# Minibinder substitutions against a YCII-related domain

The target is a YCII-related domain-containing protein from Alphaproteobacteria.

Target sequence: MPRYMALFVGSPEAFALSGWDKLDDGARKEREIQGMKAWGDWHEQNKSKAADEGGPLGKTKRVDSKGVSDISNNVAGYMIVEADSHDAAAQLFLNHPHFAIFPGDAVEIMPCNPIPRLEDIQ

Starting binder sequence: MRKFKSEEERREYISKAIDKLSEFFKKNPDDEYGPNGPDDEFSLLVAVAMALLFEEFVEKLLE

The two are predicted to dock like this:
């Protein structure tokens, strides 16, 4: 079945628009509980489609013509899903708590295109 | 799979798990959890949310 990379992305703009930094401690904790509950529910509903349940992503090393450096980017986590099509994969993430409850920006979905194999030549 | 007797029990479990996972990630700020990781509020939220999905690890932390 086709596989799709799903990236959990943020942005300073999305964080600011969310109002997260304006929540008092109690309101923030309530939002966290709601978000974690919703993400858990989403996971239970969709875990049969996860080819790789993924995980959070940490520090980024960039390697280019000038060598190795430390950079920041906005990709905070990933997973890989199986679906019948790219659009079907994307639709799994409609209203995902990452951006609907938490101050994330989006989930970006792209196919994990296979390299052709010897069996594909025929 | 963890079962809960009520919405309140689930809420209390999640609330405690958030605290313990946040504490865990903040105490382990190595290269794997640096910038774009748990010391950034946004990245910490994603890390906690994804780790919460792993029942075995969470249950061990709550012991």
């Amino acid at each position: 079945m086709p596989r799709y990379m799903a990236l959990f992305v943020g942005s300073p703009e999305a964080f600011a628009l969310s109002g997260w930094d304006k929540l008092d401690d109690g309101a923030r904790k309530e939002r966290e509980i709601q978000g974690m509950k919703a993400w858990g529910d989403w996971h239970e509903q969709n875990k049969s489609k996860a080819a790789d349940e993924g995980g959070p992503l940490g520090k980024t090393k960039r390697v280019d013509s000038k060598g190795v450096s430390d950079i920041s980017n906005n990709v905070a986590g990933y997973m890989i899903v199986e679906a019948d099509s790219h659009d079907a994969a994307a639709q799994l993430f409609l209203n995902h708590p990452h951006f609907a409850i938490f101050p994330g920006d989006a989930v970006e979905i792209m196919p994990c295109n296979p390299i052709p194999r010897l069996e594909d030549i025929q | 799979m963890r079962k809960f007797k009520s919405e309140e029990e689930r809420r209390e479990y999640i609330s405690k798990a958030i605290d313990k996972l946040s504490e865990f990630f903040k105490k382990n700020p190595d290269d794997e959890y640096g910038p774009n990781g748990p010391d950034d509020e946004f990245s910490l939220l994603v890390a906690v949310a994804m780790a919460l999905l792993f029942e075995e690890f969470v249950e061990k932390l709550l012991e």

All structures and binding effects described here are computed predictions, and none has been measured.

## The helices at the target surface

Round 1 changes binder phenylalanine 42 to tyrosine and valine 48 to isoleucine, both in helix 2. Phe42 sits among target Gly10, Phe15, Ala76, His98, Pro103 and Gly104, while Val48 rests on target Met36. With these substitutions, predicted affinity rises, and the variant becomes the running best.

Tyr42 keeps the ring's contacts and adds hydrogen bonds to target His98 and the backbone of Val9 and Gly10. Ile48 still rests on Met36. A hydroxyl that finds polar partners in the pocket plausibly helps, though the two substitutions are not tested separately.

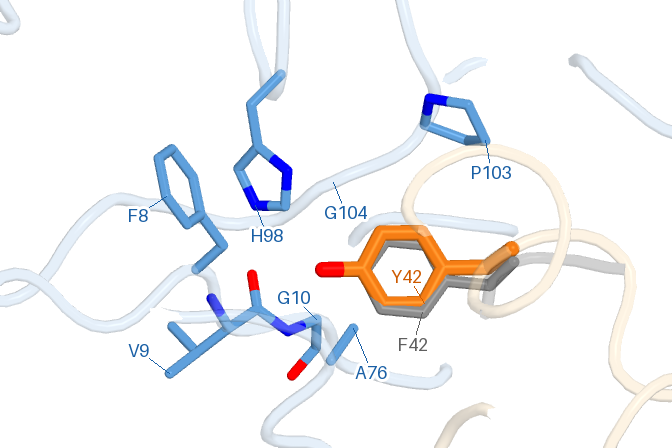
Phenylalanine 42 to tyrosine, with the old side chain gray, the new one orange and target residues, including Val9, Gly10 and His98, blue. Here and below, any dashes link polar atoms that lie close in one sampled model; only those that persist from model to model count as bonds in the text.

Round 2 changes isoleucine 14 to alanine and tyrosine 42 back to phenylalanine. Ile14, in helix 1, lies against target Ile33, Met36 and Lys37, and Tyr42 makes the hydrogen bonds just described. In predicted binding, the running best has a large advantage.

Ala14 only grazes Ile33, and Phe42 fills the pocket without hydrogen bonding. Lost hydrophobic packing and lost polar anchoring may both contribute.

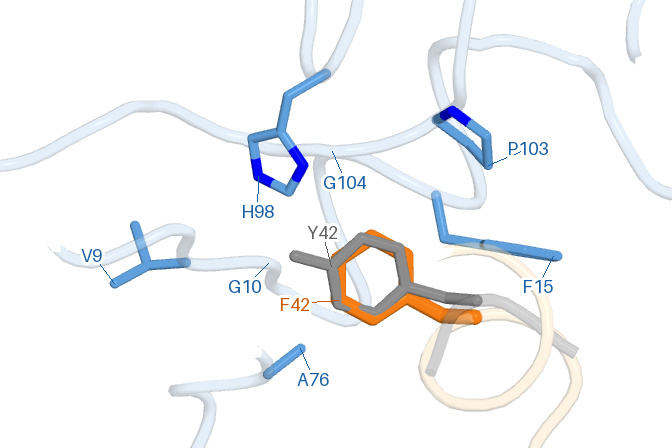
Tyrosine 42 to phenylalanine, among target Val9, Gly10, Phe15 and His98.

## The connecting loop and the periphery

Round 3 changes binder glutamate 32 and asparagine 36 to aspartate. Both lie in the loop between the helices, Glu32 brushing target Leu57 and Gly58, and Asn36 brushing target Lys59 and Ser72. The predicted outcome is essentially no change in affinity, so the running best stays.

Asp32 leans on Lys59, while Asp36 remains marginal. Neither forms a salt bridge, which may be why the added negative charge brings nothing.

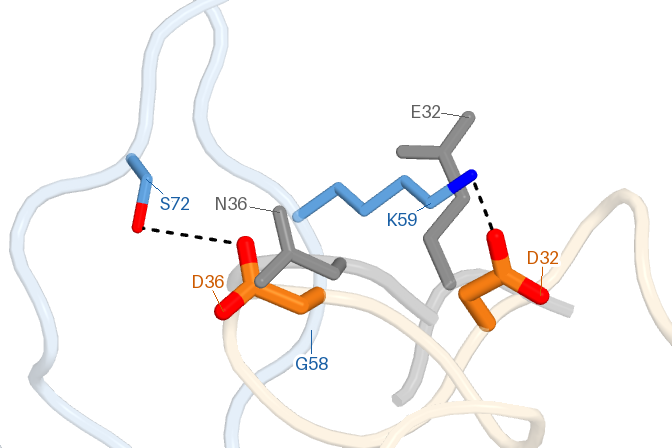
Glutamate 32 and asparagine 36 to aspartate, near target Gly58, Lys59 and Ser72.

Round 4 changes proline 29 to lysine, at a loop position with no lasting target contact. Predicted affinity holds steady, and the substitution is not kept.

The backbone of Lys29 hydrogen bonds to target Lys59, but such a bond at an exposed edge probably does little more than replace one to water.

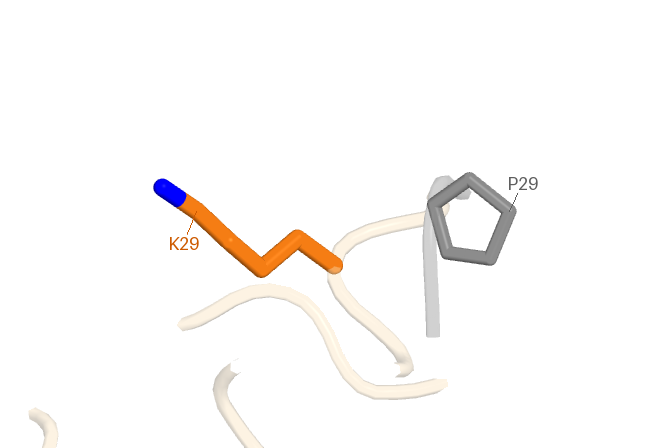
Proline 29 to lysine, with no target residue near enough to show.

Round 5 changes asparagine 36 to glutamine and glutamate 41 to arginine. Asn36 skims target Lys59 and Ser72. Glu41, in helix 2, touches target Phe15, hydrogen bonds to Trp20 and pairs with Arg28. Variant and running best tie in predicted binding, and the running best stays.

Gln36 hydrogen bonds to the backbone of target Gly58. Arg41 keeps Phe15, leaves Trp20 and pairs with target Asp21. With partners of both signs nearby, one salt bridge may simply replace another.

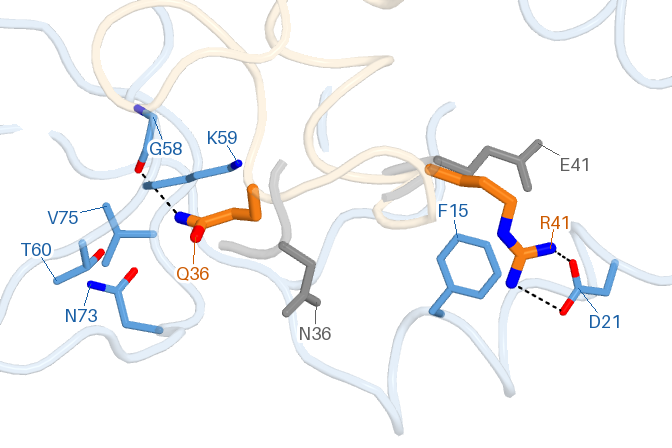
Asparagine 36 to glutamine and glutamate 41 to arginine, near target Phe15, Asp21 and Gly58.

Round 6 changes lysine 16 to arginine in helix 1, where the lysine has no consistent target partner. The prediction is unchanged affinity, and the substitution is dropped.

Arg16 finds no partner either, as might be expected when the same charge is kept outside the interface.

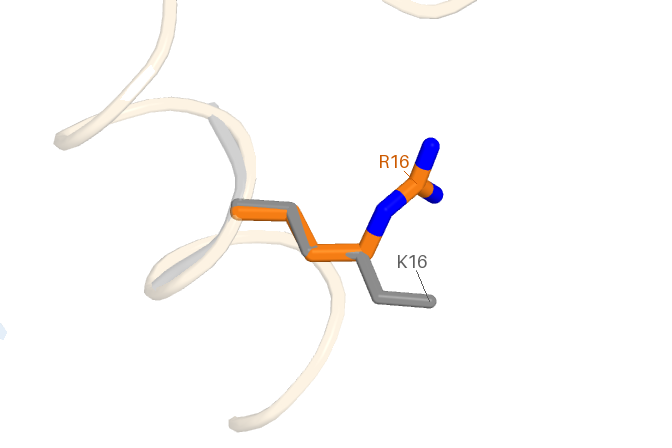
Lysine 16 to arginine, with no target residue within drawing range.

## Helix contacts around target Ile33, Met36 and Lys37

Round 7 changes arginine 11 to lysine and isoleucine 14 to glutamine. Arg11 pairs with target Glu30 and touches Ile33, while Ile14 covers Ile33, Met36 and Lys37. Predicted affinity falls, and the pair is discarded.

Lys11 keeps Ile33 but loses the salt bridge, and Gln14 makes only glancing contacts. Binder Glu7 and Arg10 also lose their salt bridges. A polar amide probably suits this hydrophobic patch poorly, although its effect is not isolated.

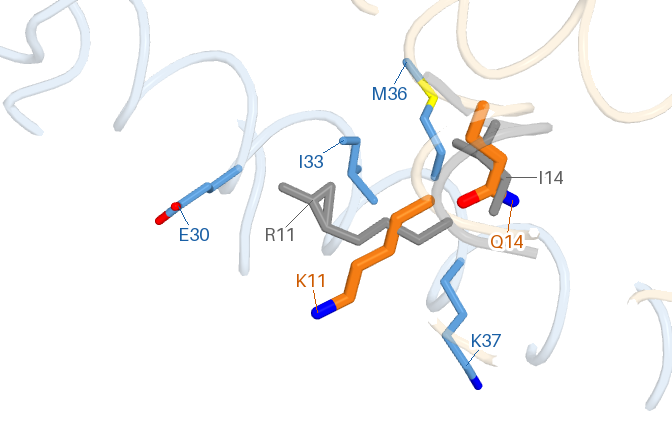
Arginine 11 to lysine and isoleucine 14 to glutamine, facing target Glu30, Ile33, Met36 and Lys37.

Round 8 changes arginine 10 to glutamate and arginine 11 to tyrosine. Arg10, in helix 1, pairs with target Asp41 and hydrogen bonds to the backbone of Lys37; Arg11 contacts target Glu30 and Ile33. Predicted binding is a tie, leaving the running best in place.

Glu10 pairs with Lys37, which binder Glu7 releases, but sits near the like charge of Asp41. Tyr11 retains only Ile33. These salt bridges appear dispensable, perhaps because water competes for exposed charges.

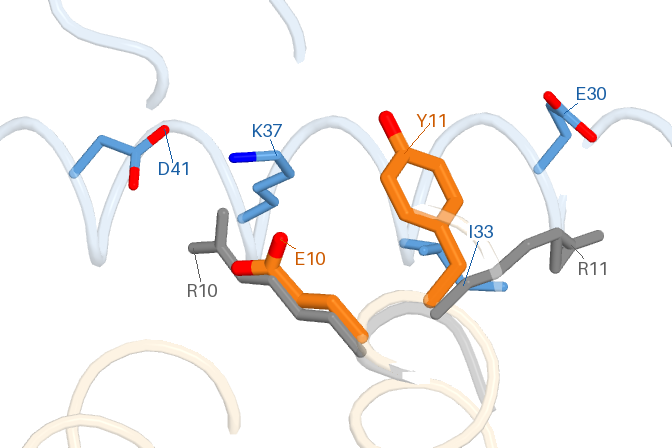
Arginine 10 to glutamate and arginine 11 to tyrosine, beside target Glu30, Ile33, Lys37 and Asp41.

Round 9 changes proline 35 to tyrosine and leucine 45 to methionine. Pro35, in the loop, lightly touches target Gly58, Lys59 and Val75. Leu45, in helix 2, nestles among target Trp20, Glu32, Phe102 and Pro103. The predicted outcome is a loss of affinity, and neither is kept.

Tyr35 stays peripheral, while Met45 loses Trp20 and Glu32. The unbranched methionine may fill the pocket less well, though removing the loop's proline could also matter.

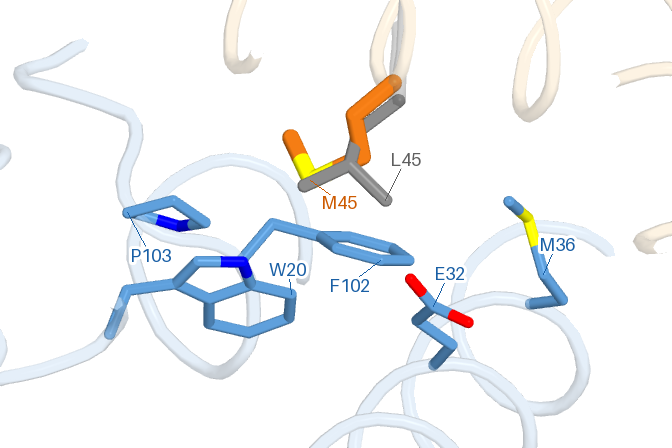
Leucine 45 to methionine, among target Trp20, Glu32, Phe102 and Pro103.

Round 10 changes only arginine 11, the partner of target Glu30 and Ile33, to leucine. Predicted affinity holds steady, and the running best is retained.

Leu11 lies against Ile33 and Lys37 with no salt bridge. This suggests that the Glu30 pairing is optional and that position 14 is the likelier source of the loss in round 7.

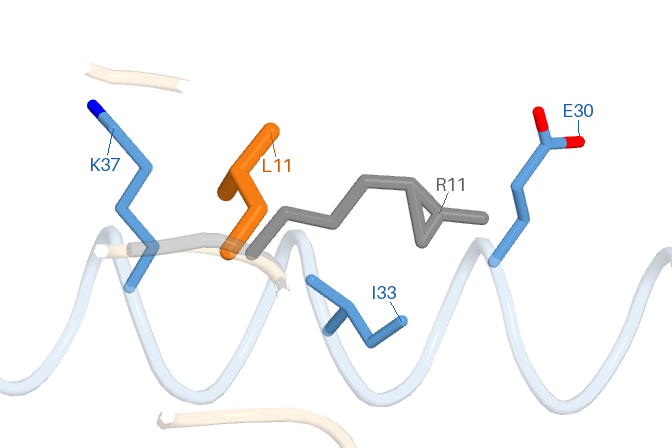
Arginine 11 to leucine, next to target Glu30, Ile33 and Lys37.

Round 11 changes isoleucine 48 to proline and alanine 49 to lysine. Both helix 2 residues touch target Met36, and Ala49 also meets Trp39. The running best has the advantage in predicted binding and stays.

Pro48 nearly loses Met36, while Lys49 keeps alanine's partners and reaches target Phe102. Proline lacks the backbone NH that a helix needs, and lysine brings charge into nonpolar surroundings, so either could be responsible.

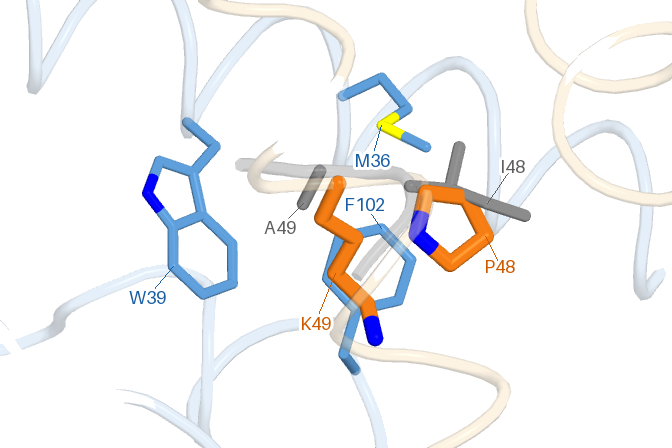
Isoleucine 48 to proline and alanine 49 to lysine, against target Met36, Trp39 and Phe102.

Round 12 changes glutamate 7 to aspartate, shortening a helix 1 side chain that pairs with target Lys37. No real change in affinity is predicted, and the substitution is set aside.

Asp7 scarcely reaches Lys37, so this salt bridge too seems to contribute little.

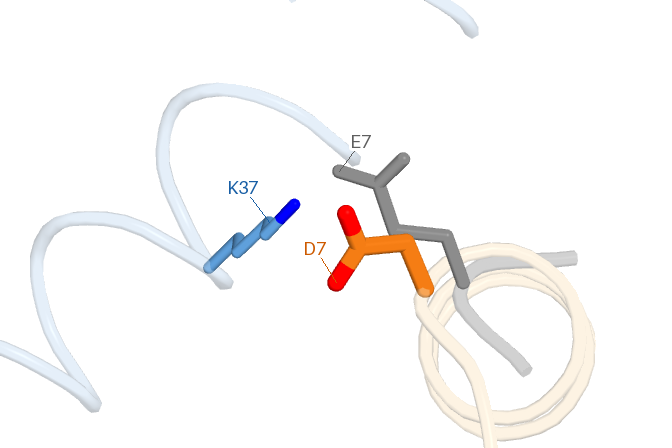
Glutamate 7 to aspartate, near target Lys37.

## The loop backbone and the helix faces

Round 13 changes glycine 34 to leucine. The backbone of this loop glycine hydrogen bonds to the backbone of target Leu57 and Lys59. Predicted affinity rises, and the variant becomes the running best.

Leu34 itself has no persistent target contact. Binder Pro35 settles on target Gly58 and binder Met50 on Gly54, while Met50 leaves target Trp39 and binder Glu41 leaves Trp20. The contacts do not readily explain the gain; replacing a flexible glycine may favor a different loop shape.

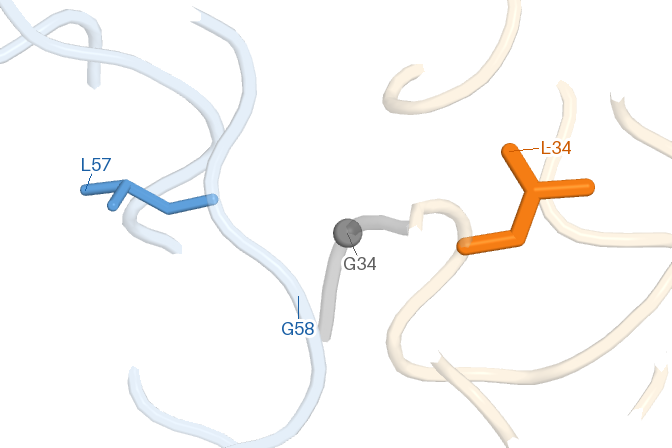
Glycine 34 to leucine, near target Leu57 and Gly58.

Round 14 changes glutamate 7 and alanine 49 to leucine. Glu7 pairs with target Lys37, and Ala49 fits against target Met36 and Trp39. Predicted binding favors the running best by a wide margin, and both substitutions are dropped.

Leu7 loses contact with the target. Leu49 additionally reaches target Phe102, but binder Tyr33 and Pro35 come away from target Pro56 and Gly58. Since round 12 lost the same salt bridge harmlessly, crowding at position 49 is the likelier cause. That would also fit the lysine result, though neither is isolated.

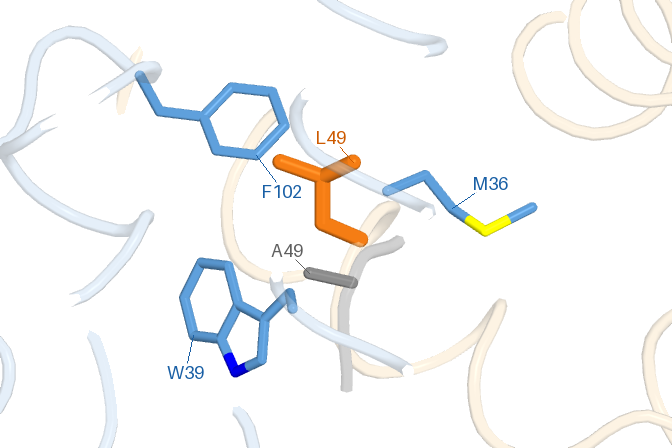
Alanine 49 to leucine, beside target Met36, Trp39 and Phe102.

Round 15 changes valine 46 to isoleucine and alanine 47 to valine in helix 2. Val46 touches target Ala76, and Ala47 touches target Pro56. The predicted outcome is lower affinity, so the running best stands.

Both contacts persist, and Ile46 also reaches target His98. The binder loop shifts, with Tyr33 and Pro35 losing their packing and Asn36 gaining hydrogen bonds. The combined bulk may be too much for a closely fitted face.

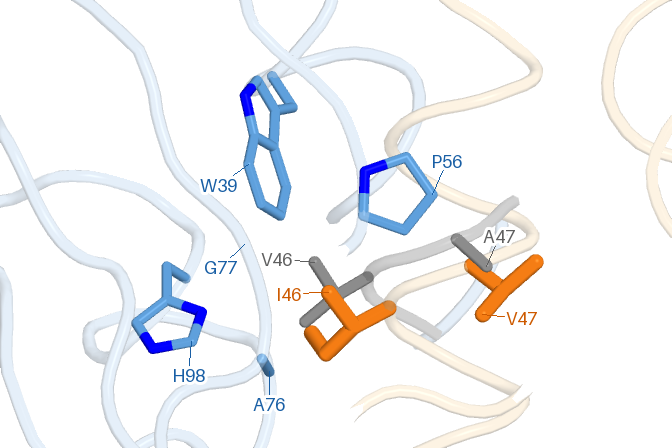
Valine 46 to isoleucine and alanine 47 to valine, by target Pro56, Ala76 and His98.

Round 16 changes arginine 10 to glutamate on its own, replacing the side chain that contacts target Lys37 and Asp41. Predicted affinity stays level, and the substitution is not adopted.

As in round 8, Glu10 takes over Lys37 from binder Glu7 and lies close to Asp41. Either charge can find a partner here, which probably explains the tolerance.

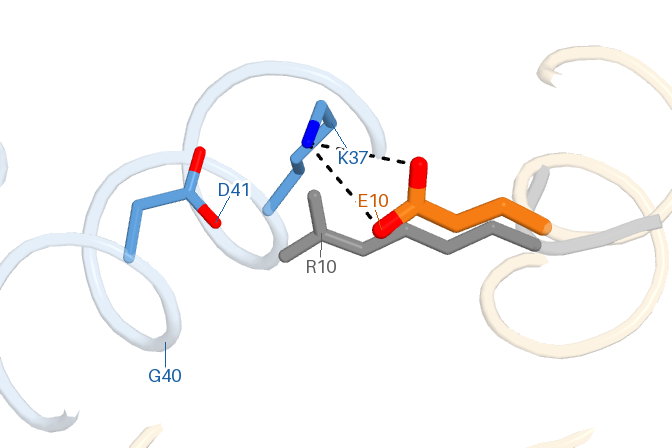
Arginine 10 to glutamate, near target Lys37, Gly40 and Asp41.

Round 17 changes leucine 52 to glutamine, where helix 2 lies against target Met36. The advantage in predicted binding goes to the running best, which stays.

Gln52 still touches Met36 and hydrogen bonds to its backbone, but binder Ala49 loses contact with that methionine. The new bond apparently does not repay the cost of putting a polar group in a hydrophobic cluster.

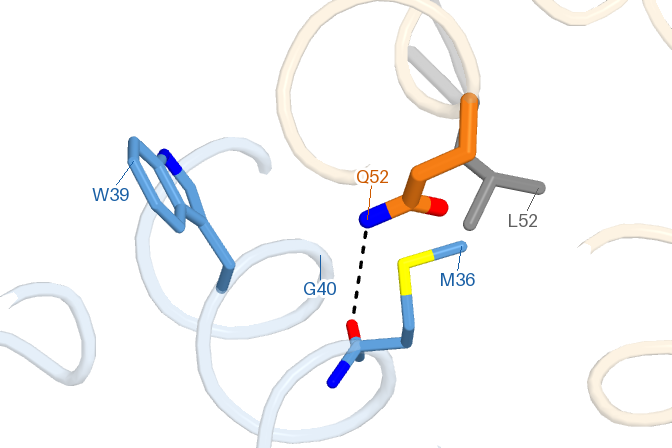
Leucine 52 to glutamine, alongside target Met36, Trp39 and Gly40.

Round 18 changes leucine 45 to tyrosine in the pocket formed by target Trp20, Glu32, Phe102 and Pro103. A loss of affinity is predicted, and the substitution is discarded.

Tyr45 keeps these contacts, adds target Met36 and hydrogen bonds to Trp20 and Glu32. However, binder Tyr42 loses its hold on target Val9 while gaining a bond to Asn74, so the larger ring may displace its neighbor. Together with the methionine result, this suggests that leucine's particular shape matters.

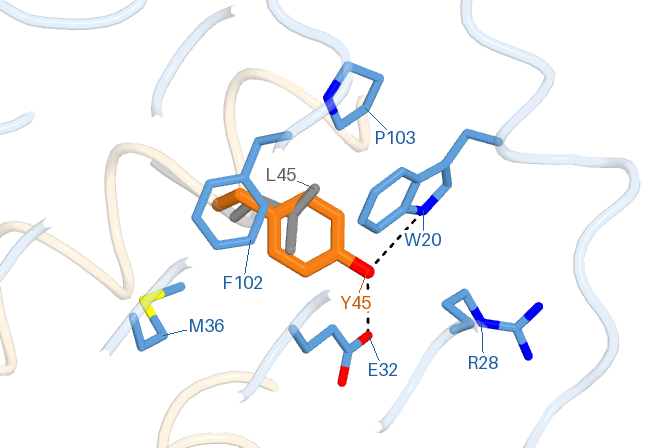
Leucine 45 to tyrosine, surrounded by target Trp20, Glu32, Met36, Phe102 and Pro103.

## The whole interface

The best design overall comes from round 13 and carries phenylalanine 42 to tyrosine, valine 48 to isoleucine and glycine 34 to leucine. It is predicted to bind better than the starting design, with a confidently modelled interface.

Final binder sequence: MRKFKSEEERREYISKAIDKLSEFFKKNPDDEYLPNGPDDEYSLLVAIAMALLFEEFVEKLLE

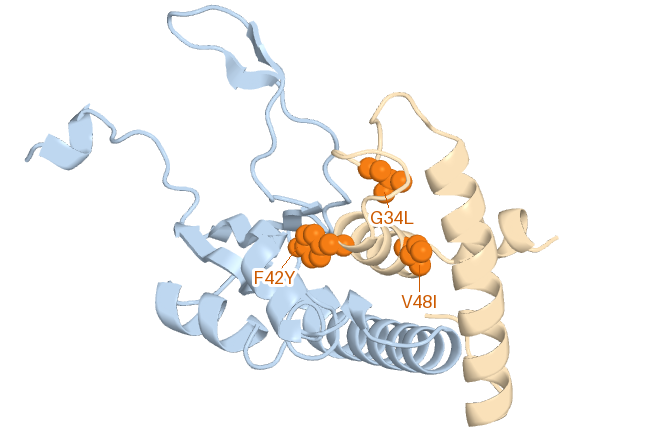
The final complex, with the target pale blue, the binder pale orange and side chains that differ from the start as orange spheres.

## What the target wants from a binder

The predictions favor a closely fitted hydrophobic core with a polar anchor. Binder position 42 appears best served by tyrosine, hydrogen bonding to target His98 and the Val9 and Gly10 backbone. Position 45 favors leucine between target Trp20 and Phe102. Positions 14, 48 and 52 suit branched aliphatic side chains around target Met36, while Val46, Ala47 and Ala49 seem best kept compact. In the loop, leucine is favored over glycine at 34. Much of this evidence comes from paired substitutions; it is most direct at 34, 45 and 52.

The charged residues tested at binder positions 7, 10, 11, 16 and 41 appear largely replaceable. The predictions argue against shrinking Ile14, placing polar side chains against target Met36, putting proline inside helix 2, and adding bulk to its close-packed face, even when doing so creates new contacts.